Mutations in a minibinder against a bacterial DUF433 domain-containing protein

The target was a bacterial DUF433 domain-containing protein, with the sequence MRSRREKVSAPAWARHLTARADVCSGQLCAKGTRVPVAVILDSLAEGASERELLRSYPSLKPVHVRAAIAYAAHLVREEEVVPLVGRADKARREPSRRAG

The starting binder had the sequence SEEREELKEKFIAAVRTMMKLVEEKKTEKAAEYAARFAEFIRALESAEDEDRTIRRGVRHAVRVYANSPDEDAAPYKEAYYEFFRLYRRYEAAQ

A model of the two together, with the target as the first chain:
């Protein structure tokens, strides 16, 4: 049945990001920099271009910006969608198990 | 709200700490960084658009920390983490 081996290597984006406690307090950052992935994604959502990001943070490379986007896409595919309940809602709330 | 006002005061204290640490470098870049922190403090005290002002200050703090050489960034680290933690609390305290 198995005609080929499953990939066991980390996703391509993972090698460009890091969550070291001694660099960004455990926040996910672009590897080799102190730039948080959240800052990259927030900037893009506000309309910043990749070029503008690279100018604002000279340590960033294009591969970091693409890795941040790929990470967000990965999260969207892997996470259960939960309804928004407003700003700053408790994101740690467990999904409902009620049978209705 | 009173919670947001209390956090605003803690913000200003955290920014002053970062500004002092930056000023200790006594370089041309350090003077520029410190001047922008001072602008942020003045803008926040003047009752301008508070949310926009805080976002600009956060962006500057990130730029200072992320773009500094390692030997300069290490002394900022604790102050930067405290500042960022206060920002997250302020944003949540609507």
């Amino acid at each position: 049945m198995r005609s080929r081996r499953e990939k066991v290597s980390a996703p391509a984006w993972a090698r460009h990001l890091t969550a070291r406690a001694d660099v960004c307090s455990g926040q996910l950052c672009a590897k080799g920099t102190r730039v948080p992935v959240a800052v990259i994604l927030d900037s893009l959502a506000e309309g910043a271009s990749e070029r503008e990001l690279l100018r604002s943070y000279p340590s960033l490379k294009p591969v970091h910006v693409r890795a941040a986007i790929a990470y967000a896409a990965h999260l969207v595919r892997e996470e259960e969608v939960v309804p928004l309940v407003g700003r700053a809602d408790k994101a740690r709330r467990e999904p409902s198990r009620r049978a209705g | 709200s009173e919670e947001r006002e209390e956090l605003k005061e803690k913000f200003i204290a955290a920014v002053r700490t970062m500004m002092k640490l930056v000023e200790e470098k006594k370089t041309e870049k350090a003077a520029e960084y410190a001047a922008r922190f001072a602008e942020f403090i003045r803008a926040l005290e003047s009752a301008e658009d508070e949310d926009r002002t805080i976002r600009r200050g956060v962006r500057h703090a990130v730029r200072v920390y992320a773009n500094s050489p390692d030997e300069d960034a290490a002394p900022y680290k604790e102050a930067y983490y405290e500042f960022f933690r206060l920002y997250r609390r302020y944003e949540a305290a609507q």

All structures and changes in binding described here were computed, and none was measured.

Trial 1 introduced V62T/Y80W into the starting binder and gave a predicted gain. In helix 3, T62 lay against target V39 and Y57, as valine had. In helix 4, Y80 had only grazed target P36, whereas the larger W80 rested against it. Binder Y81 also gained contact with target V23, and binder Y87 a hydrogen bond to target D42. Better coverage of the proline ring may have helped, but neither mutation was tested alone. The double mutant became the parent, the design on which further mutations were made.

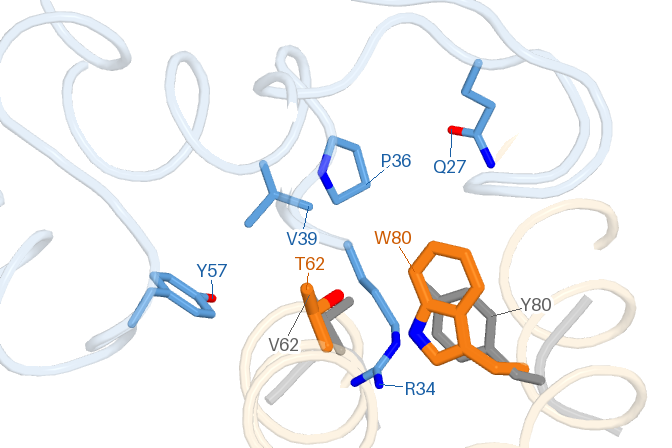
V62T/Y80W with target Q27, R34, P36, V39 and Y57, showing old side chains in gray, new ones in orange and target residues in blue. Here and below, any dashes link polar atoms that lie close in one sampled model; the description keeps to bonds found in a majority of the models.

In trial 2, R63K in helix 3 left predicted binding about the same. Arginine had leaned against target Y57, while lysine only brushed S56 and Y57. The retained positive charge and long side chain may have mattered more than close contact. The parent was kept.

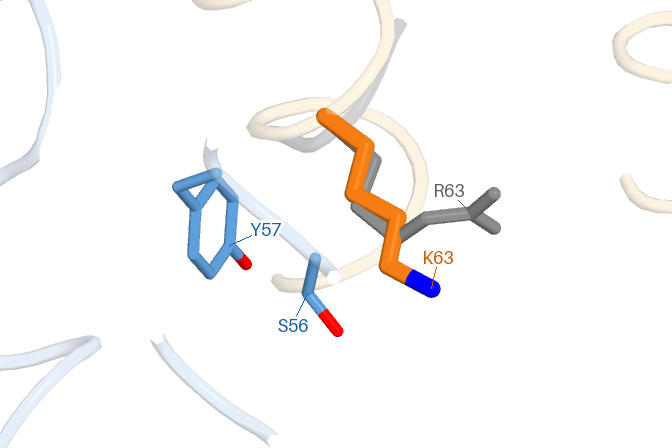
R63K with target S56 and Y57.

Trial 3, F84M in helix 4, made no appreciable difference to predicted binding and was not adopted. Phenylalanine had covered target Q27, P36 and V39. Methionine made only light contact with Q27, but binder W80 gained contact with target C24, which may have compensated.

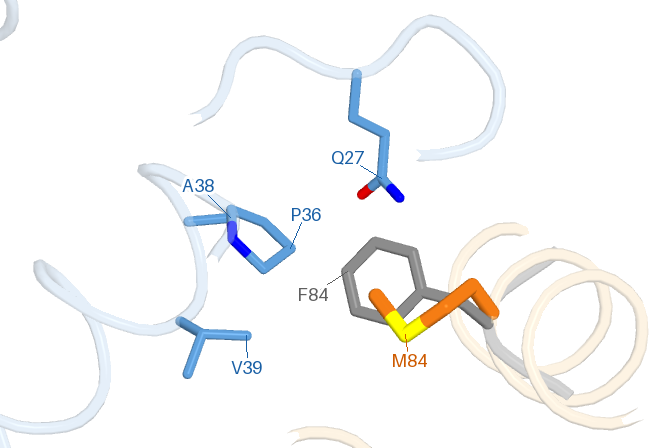
F84M with target Q27, P36, A38 and V39.

Trial 4 combined N67L/D70Q and produced a large predicted loss. In the parent, N67 in helix 3 hydrogen-bonded to the backbone of target S56 and lay against Y57, and D70 in the following loop formed a salt bridge with target R34. Leucine lacks a polar side chain and glutamine lacks a charge, so either could have been responsible. The mutant could not be placed reliably on the target and was discarded.

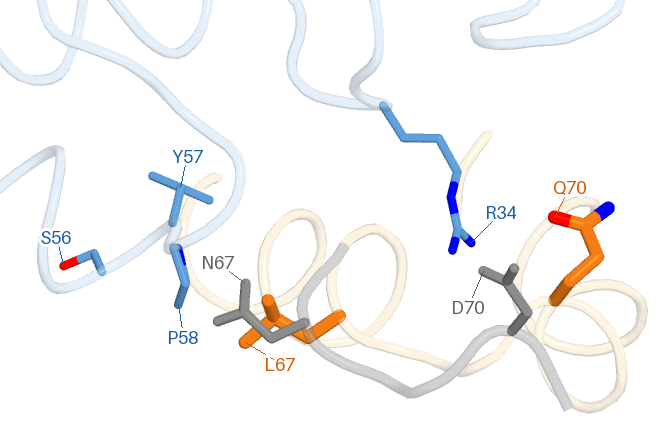
N67L/D70Q with target R34, S56, Y57 and P58.

With A73R in trial 5, predicted binding was weaker. This loop position went from grazing target R34 to lying against it, while binder A66 lost its backbone hydrogen bond to R34 and binder F84 lost contact with target P36. Bringing two positive side chains together probably outweighed the added contact. Alanine was retained.

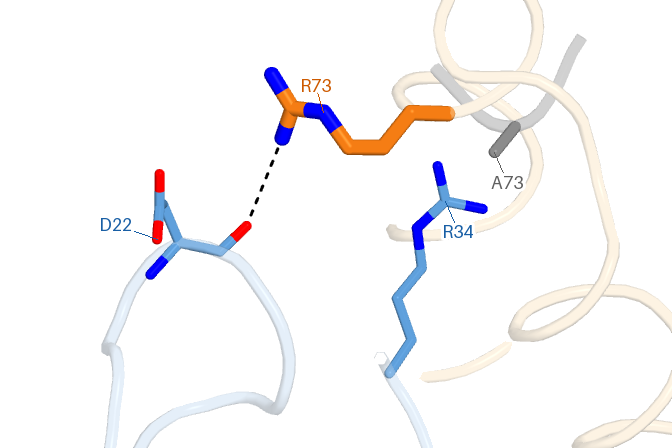
A73R with target D22 and R34.

Trial 6 tested A66Q in helix 3, and predicted binding was much weaker. Alanine had sat against target R34 and hydrogen-bonded to it through the binder backbone. The mutant had no dependable modelled position, perhaps because a longer side chain did not fit where the helix approached the target so closely. It was set aside.

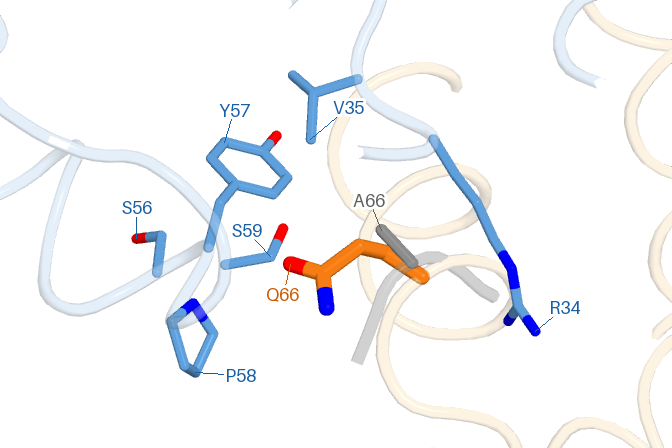
A66Q with target R34, V35 and S56 to S59.

A large predicted loss followed N67I in trial 7. Isoleucine gave up the hydrogen bond to the target S56 backbone and the contact with Y57, and merely skimmed R34 and P58. Binder W80 gained contact with target C24, to little apparent benefit. This single mutation suggested that position 67 needed its polar amide, and N67 stayed.

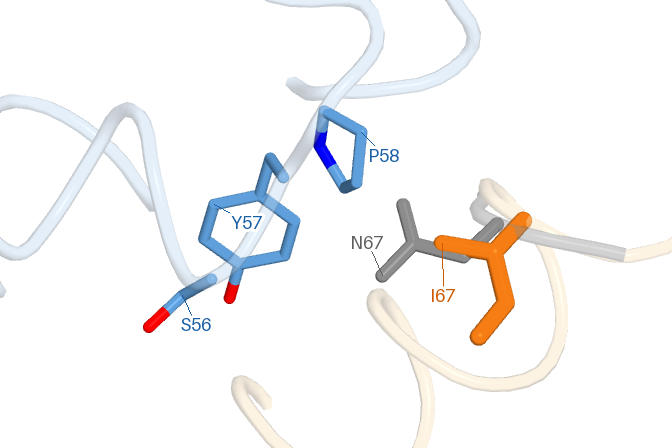
N67I with target S56, Y57 and P58.

In trial 8, A66W weakened predicted binding greatly and was rejected. In place of alanine's close fit against target R34, no reliable arrangement of the complex emerged. The similar results with polar glutamine and aromatic tryptophan pointed to size as the likely problem.

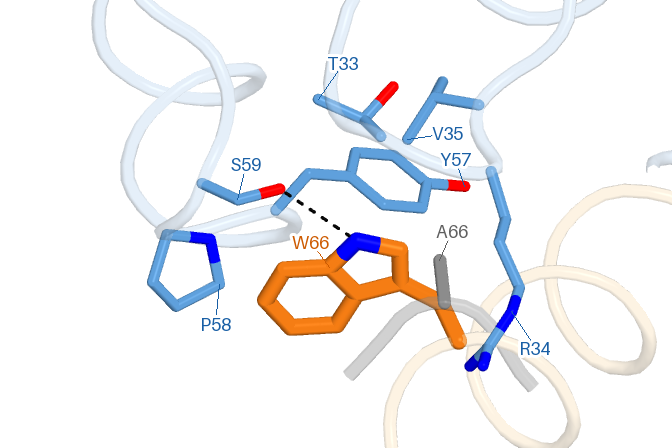
A66W with target T33 to V35 and Y57 to S59.

Trial 9, P69Y/Y87F, brought a large predicted loss. P69 in the loop had lightly touched target R34, and Y87 in helix 4 had hydrogen-bonded to target D42, but neither replacement held a lasting contact. Binder T62 shifted from target Y57 to P36, binder A66 gained contact with Y57 but lost its hydrogen bond to R34, and the salt bridge from binder R55 to target E46 disappeared. Removing either the tyrosine hydroxyl or the proline's restraint on the loop could have unsettled the interface. Neither mutation was kept.

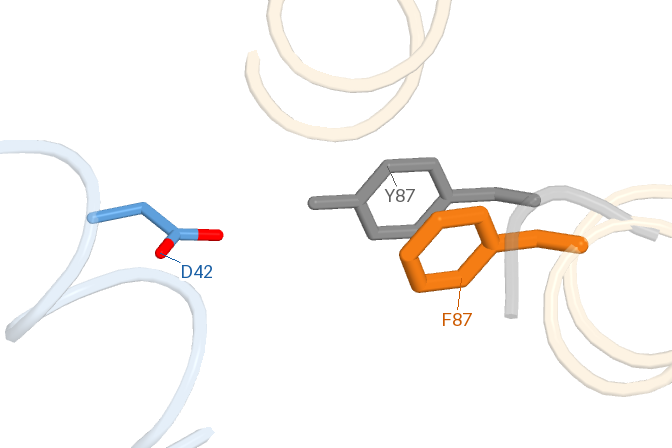
Y87F with target D42.

Predicted binding was stronger with F83L in trial 10. Neither phenylalanine nor leucine at this helix 4 position made sustained contact with the target, and the only new contact was between binder A66 and target Y57. The smaller side chain may have altered how the binder's helices fitted together, although the contacts did not establish this. F83L was carried into the parent.

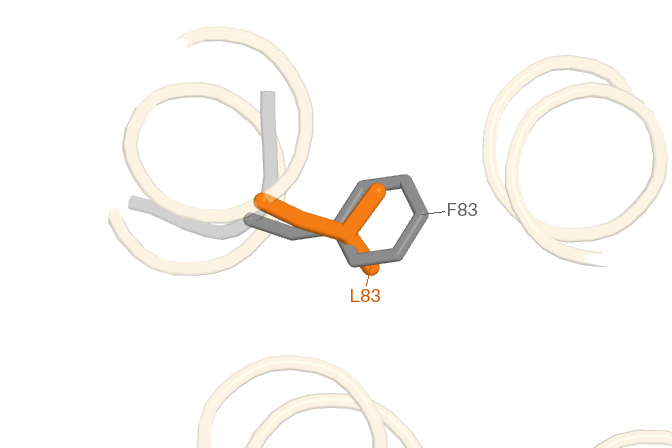
F83L, with no target residue close enough to be drawn.

Trial 11 examined N67F, which caused a large predicted loss and was dropped. Asparagine had engaged target S56 and Y57, whereas the mutant could not be positioned with confidence. Like leucine and isoleucine, phenylalanine cannot hydrogen-bond to the S56 backbone through its side chain, a plausible common cause.

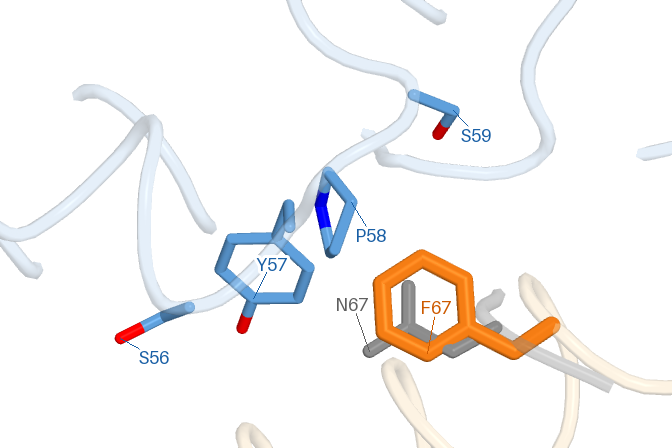
N67F with target S56 to S59.

S68D, in trial 12, yielded a predicted gain. This loop residue kept its backbone hydrogen bond to target R34. Binder A66 lost its own hydrogen bond to R34, and both A66 and binder N67 lost contact with target Y57, so the contacts alone did not explain the gain. Added negative charge near the arginine may have been favorable, although no new salt bridge appeared. This mutant became the parent.

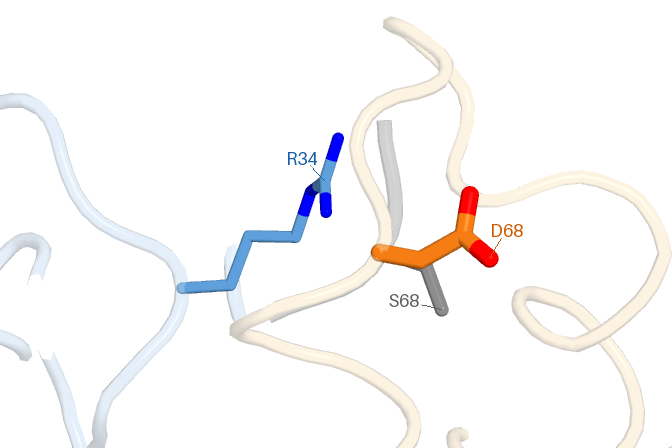
S68D with target R34.

In trial 13, K77F in helix 4 made predicted binding much weaker. Lysine had just reached target D22, while phenylalanine brushed V23, C24 and S25. Binder N67 regained contact with target Y57, but binder Y81 lost its hydrogen bond to the target D22 backbone and its contact with C24. The new ring may have disturbed Y81, besides removing a positive charge near an acidic residue. K77 was retained.

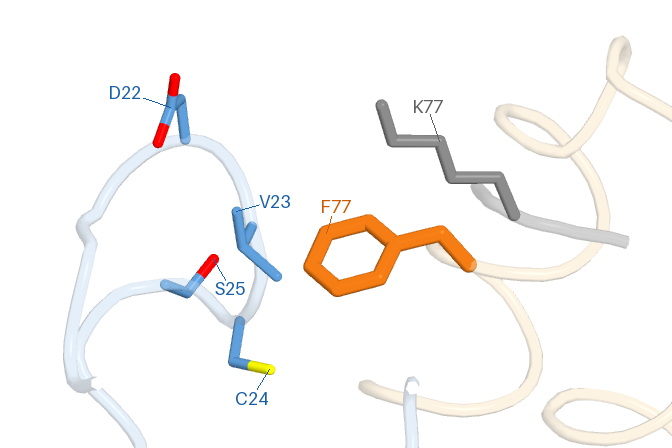
K77F with target D22 to S25.

Trial 14, R63Y, resulted in a predicted loss and was not carried forward. Tyrosine lay against target S56 and Y57 just as arginine had, and binder A66 gained contact with Y57, so lost contacts were not the explanation. Since lysine had been tolerated, the position may have preferred a flexible, positively charged side chain.

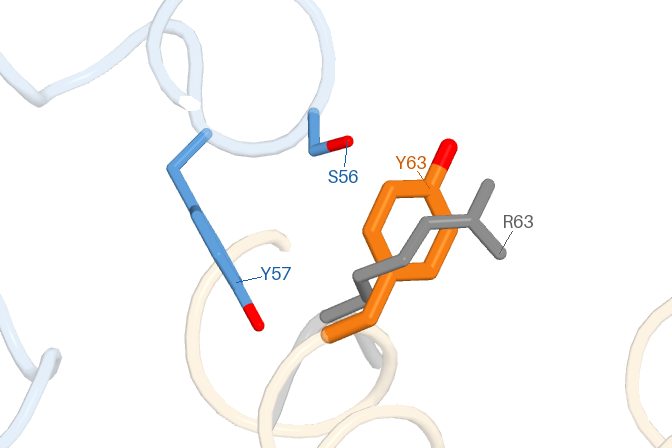
R63Y with target S56 and Y57.

Predicted binding was essentially unchanged by R52K in trial 15. Both residues at this helix 3 position made only marginal contact with target E46 and carried the same charge, consistent with a tolerant site at the edge of the interface. The parent stood.

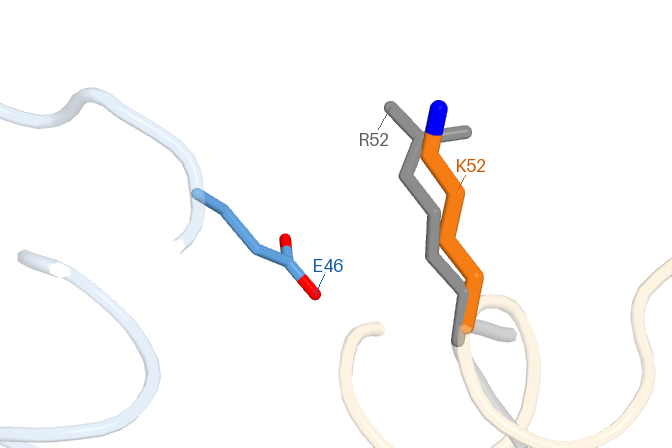
R52K with target E46.

For F84R in trial 16, the result was a large predicted loss. Arginine hydrogen-bonded to target Q27 in place of the ring's contacts with Q27 and P36. Binder A66 and N67 gained contact with target Y57, but hydrogen bonds from binder R59 to Y57 and from binder Y87 to target D42 were lost. Given the tolerance for methionine, a charge probably suited this largely nonpolar patch poorly. F84 was kept.

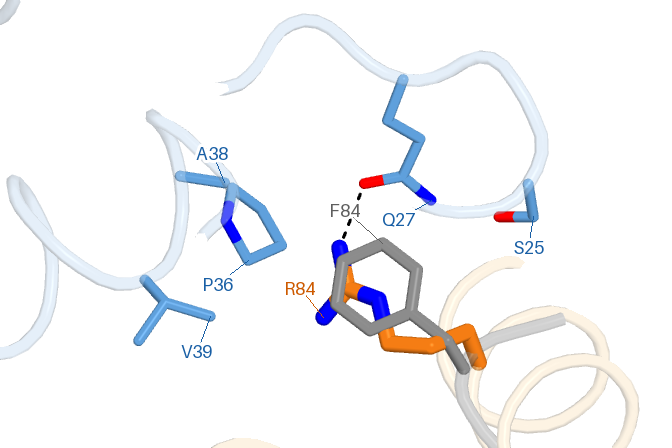
F84R with target S25, Q27, P36, A38 and V39.

Trial 17 paired R55L/R63Q in helix 3, and predicted binding fell sharply. R55 had lain against target D42 and formed a salt bridge with E46, whereas L55 held no persistent contact. The binder adopted a different pose, in which Q63 left target S56 and Y57 to rest against target Y71 and hydrogen-bond to H74 and E78. Loss of the salt bridge may have prompted the move, but the two mutations were not separated. Both were discarded.

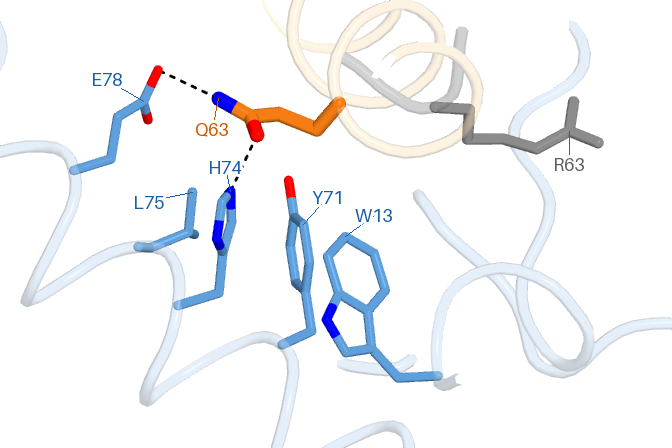
R63Q with target W13, Y71, H74, L75 and E78, with the old binder superimposed on the new pose.

The best design overall came from trial 12 and carried V62T/S68D/Y80W/F83L. It showed a large predicted gain over the starting binder and had a confidently modelled interface. Its sequence was SEEREELKEKFIAAVRTMMKLVEEKKTEKAAEYAARFAEFIRALESAEDEDRTIRRGVRHATRVYANDPDEDAAPYKEAWYELFRLYRRYEAAQ

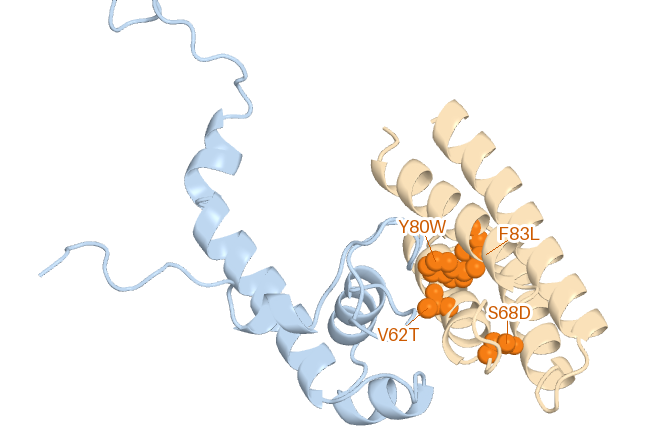
The final complex, with the target in pale blue, the binder in pale orange and side chains that differ from the start as orange spheres.

Overall, the predictions favored surrounding target R34 with binder Y65, small A66 and A73, and an acidic loop whose D68, D70 and E71 made backbone hydrogen bonds to it. Near target S56 and Y57, they favored asparagine at binder position 67 and arginine or lysine at 63, with T62 against Y57. The target surface spanning C24, S25, Q27 and P36 suited large uncharged side chains, namely binder W80, Y81 and either F84 or M84, and leucine was preferred to phenylalanine at 83, away from the target. Binder R55 and Y87 complemented target E46 and D42, although each was replaced only alongside another mutation. The predictions disfavored bulk at binder position 66, hydrophobic residues at 67, arginine at 73 or 84, and aromatic replacements at 63 or 77.